# An antibody Fv against Skt5p

The target is Skt5p from the fungus Rhizophagus irregularis, and the sequence used may represent a single domain. Its binding site is largely helical, combining aromatic and aliphatic side chains with asparagines, aspartates and a glycine-containing loop.

Target sequence: MMLGYCYNNGIGTKINKQKAFELYQNAAILGDDTAQFNLALMYEEGDGITKDIGKAIYWYEKSAKQGDQDAQIKLKNLKKNK

Starting Fv: VH: QVQLQESGPGLVKPSETLSLTCTVSGFSISNELLHWVRQAPGKGLEWLGVIFLAENTNYNTPFTSRLTISVDTSKNQFSLKLSSVTAADTAVYYCARLSNYSLEHWGQGTLVTVSS VL: EIVLTQSPDFQSVTPKEKVTITCRASQSVIRYLHWYQQKPDQSPKLLIKHISKLESGIPSRFSGSGSGTDFTLTINSLEAEDAATYYCQQNLRAPFTFGQGTKLEIK

All structures and binding effects described here are computed predictions rather than measurements. Binder residues carry H: for the heavy chain or L: for the light chain, and target residues have no prefix. Numbering is sequential along each chain, not by an antibody scheme. Each variant is made from and compared with the parent, the best design so far.

## L:R31I

When introduced into this binder, L:R31I is predicted to impair binding. In CDR-L1, L:Arg31 lies against Phe37 and Asp70 and forms salt bridges with Asp68 and Asp70. Isoleucine keeps the packing but cannot pair with the carboxylates. The missing charge is a likely cause, although contacts also shift elsewhere.

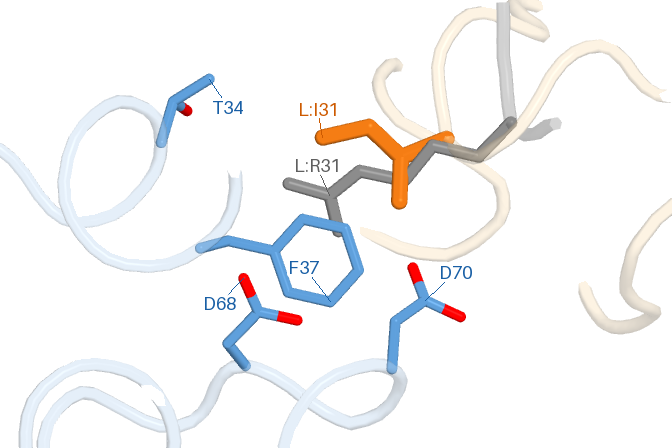
L:R31I near Phe37, Asp68 and Asp70, with the old side chain gray, the new one orange and target residues blue. Here and below, any dashes link polar atoms that lie close in one sampled model; only those that persist from model to model count as bonds in the text.

## H:F52H and L:L92R

This pair is classed as roughly neutral for predicted affinity and is not kept. In CDR-H2, H:Phe52 rests on Leu3 and Cys6, which the smaller, more polar histidine only grazes. In CDR-L3, the backbone hydrogen bond from L:Leu92 to Asn9 gives way to bonds from L:Arg92 and L:Arg93. Gains and losses may cancel.

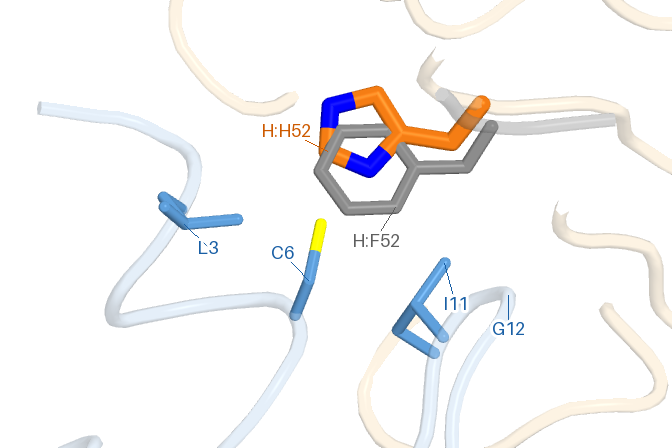
H:F52H beside Leu3, Cys6, Ile11 and Gly12.

## L:R31P and L:R93S

The computed verdict on these edits is that they destabilize binding. Proline retains contact with Phe37 but gives up the aspartate salt bridges. Serine in CDR-L3 removes a positive charge near Lys17, which should ease repulsion. Any such relief seems outweighed, plausibly by the lost ion pairs, though the edits are not separated.

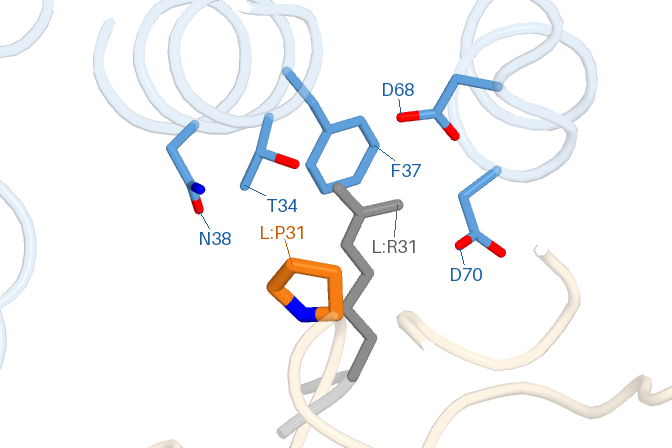
L:R31P beside Phe37, Asp68 and Asp70.

## L:Y32F

Between L:Y32F and the parent, the predicted advantage lies heavily with the parent. L:Tyr32 of CDR-L1 sits against Tyr5 and Asn9 and hydrogen-bonds to the latter. Phenylalanine lacks only the hydroxyl, yet the variant cannot be placed reliably on the target. This suggests that the hydroxyl helps to anchor the loop.

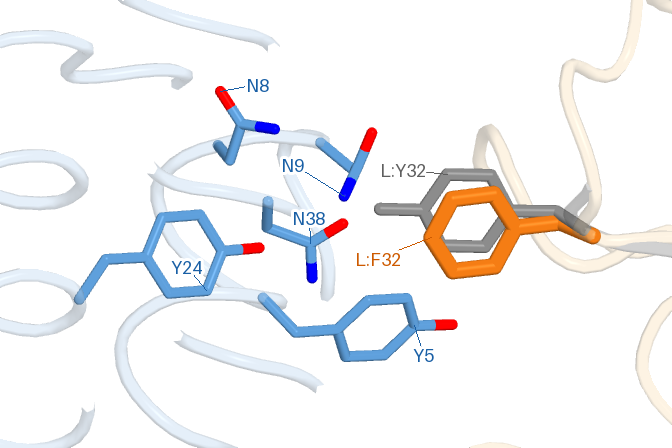
L:Y32F among Tyr5, Asn8, Asn9, Tyr24 and Asn38.

## L:L92R

With L:L92R alone, the variant is predicted to bind more weakly than the parent. The backbone hydrogen bond to Asn9 disappears, and arginine merely brushes Asn9 and Ile11. L:Arg93 gains a bond to Asn9, while H:Leu33 loses contact with Tyr5. Since the earlier pair is about neutral, H:F52H may offset a cost there, though its contacts do not show how.

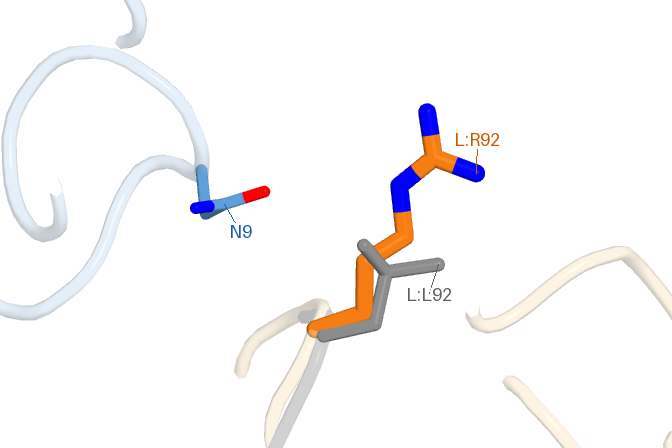
L:L92R next to Asn9.

## H:N100Y and L:Y32R

The expectation is that these edits greatly weaken binding. H:Asn100 in CDR-H3 hardly reaches Met2, whereas L:Tyr32 supplies both ring packing and a hydrogen bond. No dependable bound structure emerges. Trading that ring for a flexible, charged chain is a plausible cause, but added bulk at H:100 may contribute.

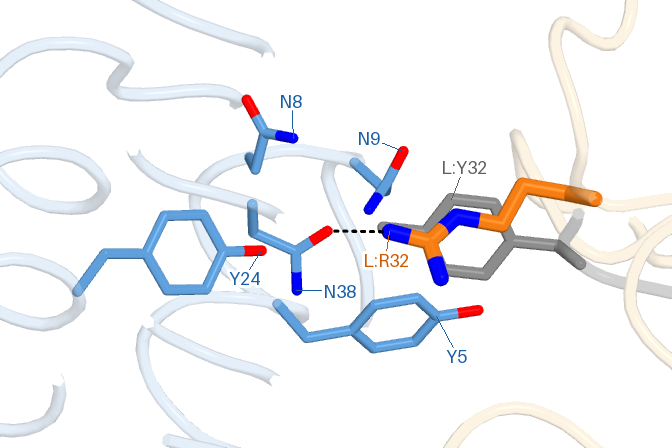
L:Y32R among Tyr5, Asn8, Asn9, Tyr24 and Asn38.

## H:N56G and L:A94L

Introduced together, these edits severely impair modelled binding. Glycine in CDR-H2 surrenders most of the contact that H:Asn56 makes with Gly12. Leucine in CDR-L3 packs against Ile11, which alanine only skims. Despite new hydrogen bonds to Met1 and Asn38, H:Leu33 and H:Leu98 leave Tyr5 and L:Leu92 loses its bond to Asn9. A local gain may thus come at the price of the wider fit.

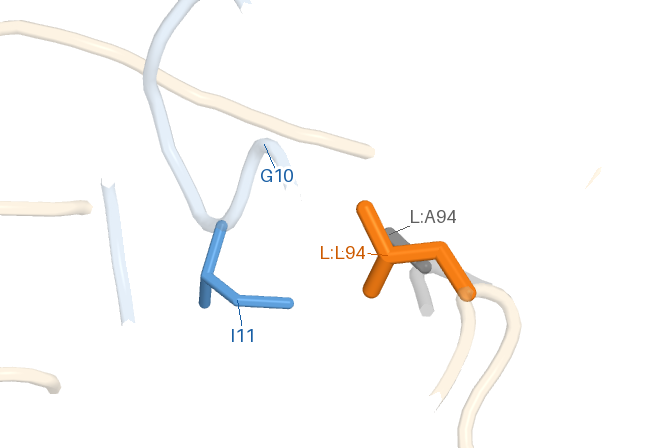
L:A94L beside Gly10 and Ile11.

## H:Y101W

Prediction classes H:Y101W as strongly affinity-reducing. H:Tyr101 in CDR-H3 nestles among Met2, Tyr5 and Thr34. With tryptophan, the binding geometry becomes uncertain. Aromatic character is apparently not enough, perhaps because the larger indole fits this space poorly.

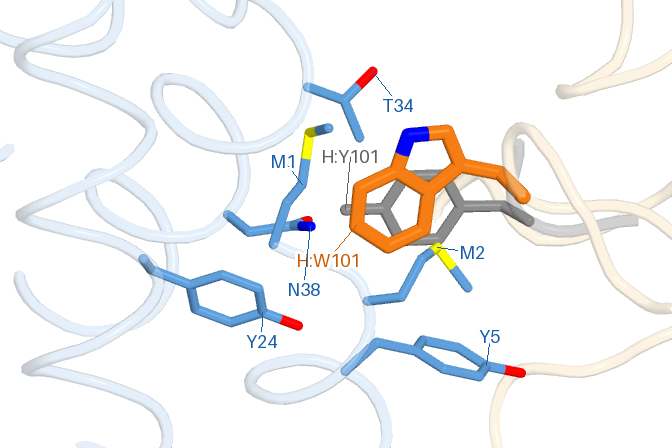
H:Y101W with Met2, Tyr5, Thr34 and neighboring target residues.

## H:N100D and L:F96W

For this pair, the computed verdict is a large destabilization of binding. L:Phe96 in CDR-L3 makes a hydrophobic contact with Ile11. Tryptophan may crowd that contact, while aspartate at H:100 brings a charge near Met2. Without a trustworthy model of the complex, neither edit can be singled out.

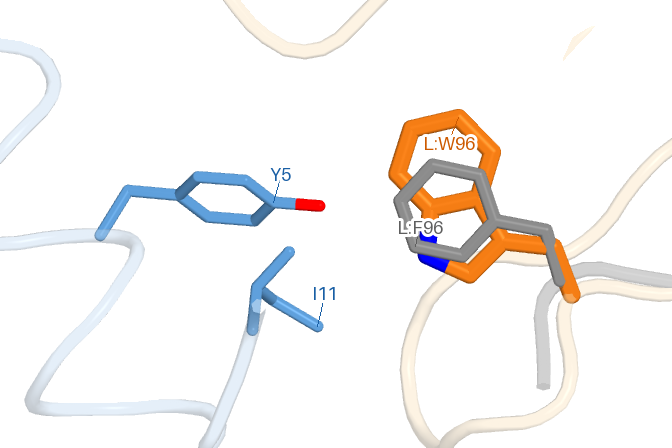
L:F96W near Tyr5 and Ile11, with the variant laid onto the parent's pose.

## H:Y101R and L:Y32V

Set against this variant, the parent has a wide predicted advantage. Both replaced tyrosines contact Tyr5 in the parent. Arginine offers no aromatic ring, and valine has neither a ring nor a hydroxyl for Asn9. The new contacts cannot be assigned, but the result agrees with the earlier edits at both positions.

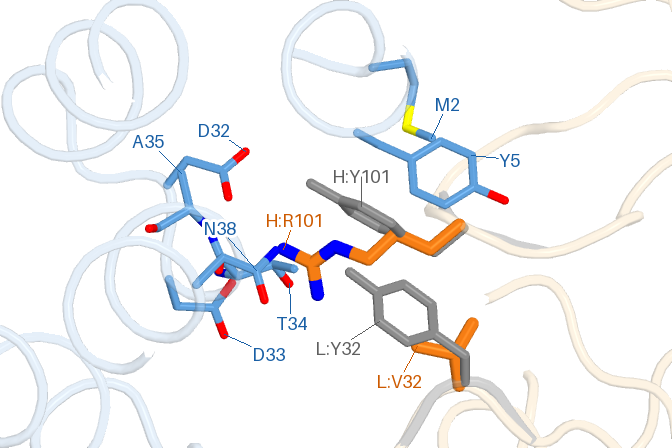
H:Y101R and L:Y32V near Met2, Tyr5, Thr34 and Asn38, with the variant laid onto the parent's pose.

## H:L98F and L:L92R

This variant is modelled to bind far more weakly than the parent. H:Leu98 in CDR-H3 touches Tyr5, where a rigid phenyl ring may be too bulky. The penalty exceeds that of L:L92R alone, which points to an added cost from H:L98F in this combination. No reliable structure is available to confirm crowding.

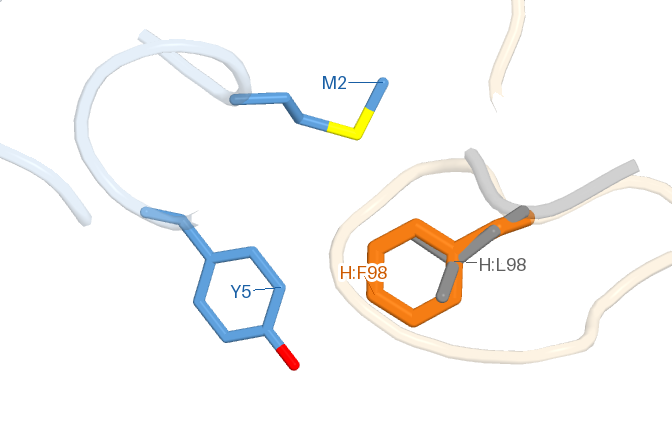
H:L98F beside Met2 and Tyr5.

## L:I30G and L:L92A

These edits are expected to weaken binding sharply. In the parent, L:Ile30 of CDR-L1 leans on Leu41, and the L:Leu92 backbone bonds to Asn9. The variant has no well-defined placement. Trimming both side chains may remove packing and loosen the loops, but their separate effects are unknown. The starting design remains the parent.

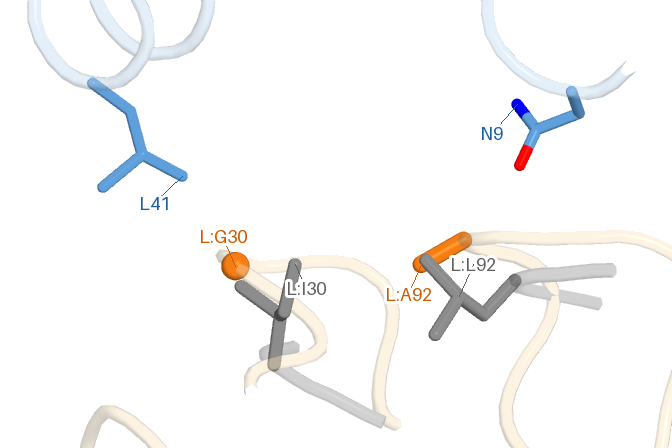
L:I30G and L:L92A with Leu41 and Asn9.

## H:F52I and H:N58Q

When introduced into CDR-H2, these edits improve predicted binding, and both are carried forward. Isoleucine keeps the contact with Cys6 and exchanges Leu3 for Ile11 and Gly12. Glutamine, one methylene longer than asparagine, preserves the hydrogen bond to the Gly12 backbone and adds packing there. L:Arg93 also no longer lies close to Lys17. A closer fit to the target loop may explain the gain, which belongs to the pair.

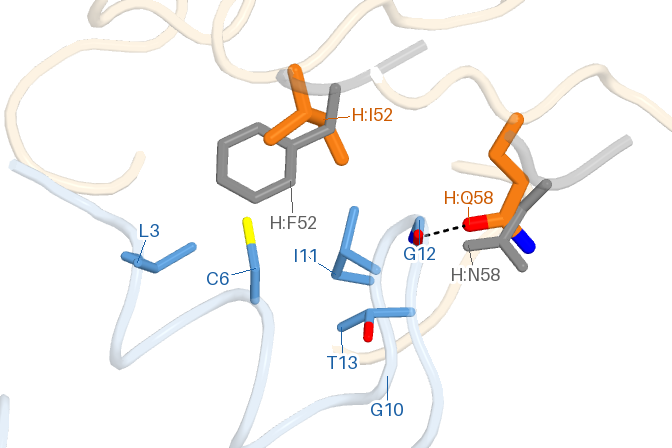
H:F52I and H:N58Q with Leu3, Cys6, Ile11 and Gly12.

## H:L53G

H:L53G is classed as affinity-enhancing in the prediction, and the variant becomes the parent. H:Leu53 in CDR-H2 contacts Leu3, whereas glycine makes no lasting contact with the target. H:Ile52 also loses its packing with Gly12. The contacts do not explain the gain, although glycine might allow a more relaxed loop conformation.

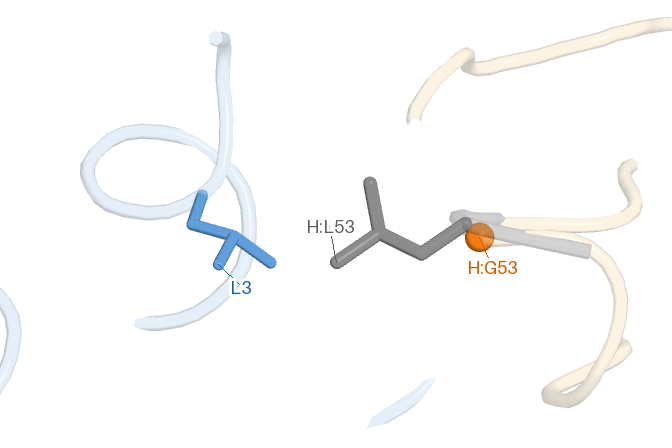
H:L53G next to Leu3.

## L:R31A

The computed verdict on L:R31A is a strong destabilization of binding, so the parent stands. Alanine loses the salt bridges to Asp68 and Asp70 and only grazes Phe37 and Leu41. A new hydrogen bond from L:Tyr32 to Asn8 does not make up the difference. Taken with the isoleucine and proline variants, this suggests that arginine contributes both charge and packing.

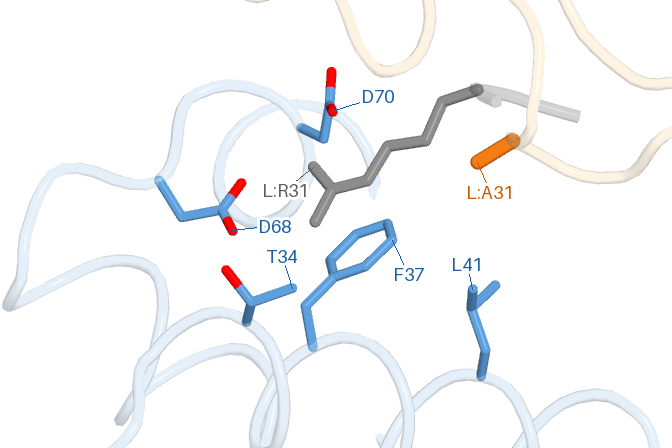
L:R31A near Phe37, Leu41, Asp68 and Asp70.

## The resulting design

The best design carries H:F52I, H:L53G and H:N58Q, all in CDR-H2, with the light chain unchanged. It is predicted to bind far better than the starting Fv, and its interface is modelled with confidence.

Final Fv: VH: QVQLQESGPGLVKPSETLSLTCTVSGFSISNELLHWVRQAPGKGLEWLGVIIGAENTQYNTPFTSRLTISVDTSKNQFSLKLSSVTAADTAVYYCARLSNYSLEHWGQGTLVTVSS VL: EIVLTQSPDFQSVTPKEKVTITCRASQSVIRYLHWYQQKPDQSPKLLIKHISKLESGIPSRFSGSGSGTDFTLTINSLEAEDAATYYCQQNLRAPFTFGQGTKLEIK

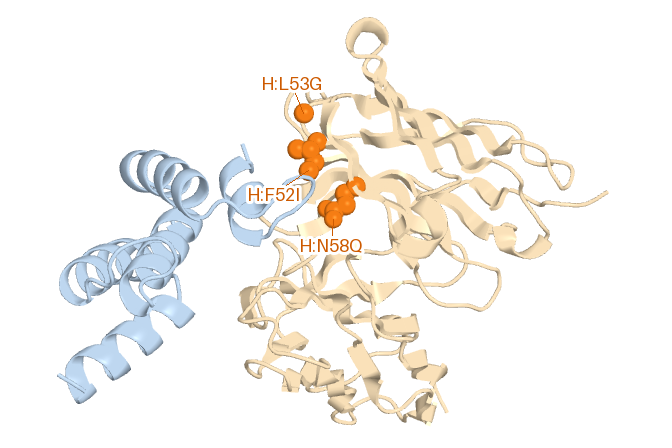
The final complex, with the target pale blue, the binder pale orange and side chains that differ from the start as orange spheres.

## What this target wants from a binder

The predictions favor close packing around Tyr5, supplied by H:Leu33, H:Leu98, H:Tyr101 and L:Tyr32, with L:Asn91 adding hydrogen bonds. Asn9 is best met by the L:Tyr32 hydroxyl and the L:Leu92 backbone. The patch formed by Phe37, Asp68 and Asp70 suits a long, positive side chain, as in L:Arg31.

Around Cys6, Ile11 and Gly12, the favored arrangement combines hydrophobic H:Ile52 and L:Phe96 with the amide of H:Gln58 and a glycine at H:53. The predictions argue against removing the charge at L:31, replacing L:Tyr32, H:Tyr101 or L:Leu92, and treating an extra contact as a gain in itself. Larger side chains at H:98, L:94 and L:96 and glycine at L:30 or H:56 also look unfavorable, though that evidence comes only from paired edits.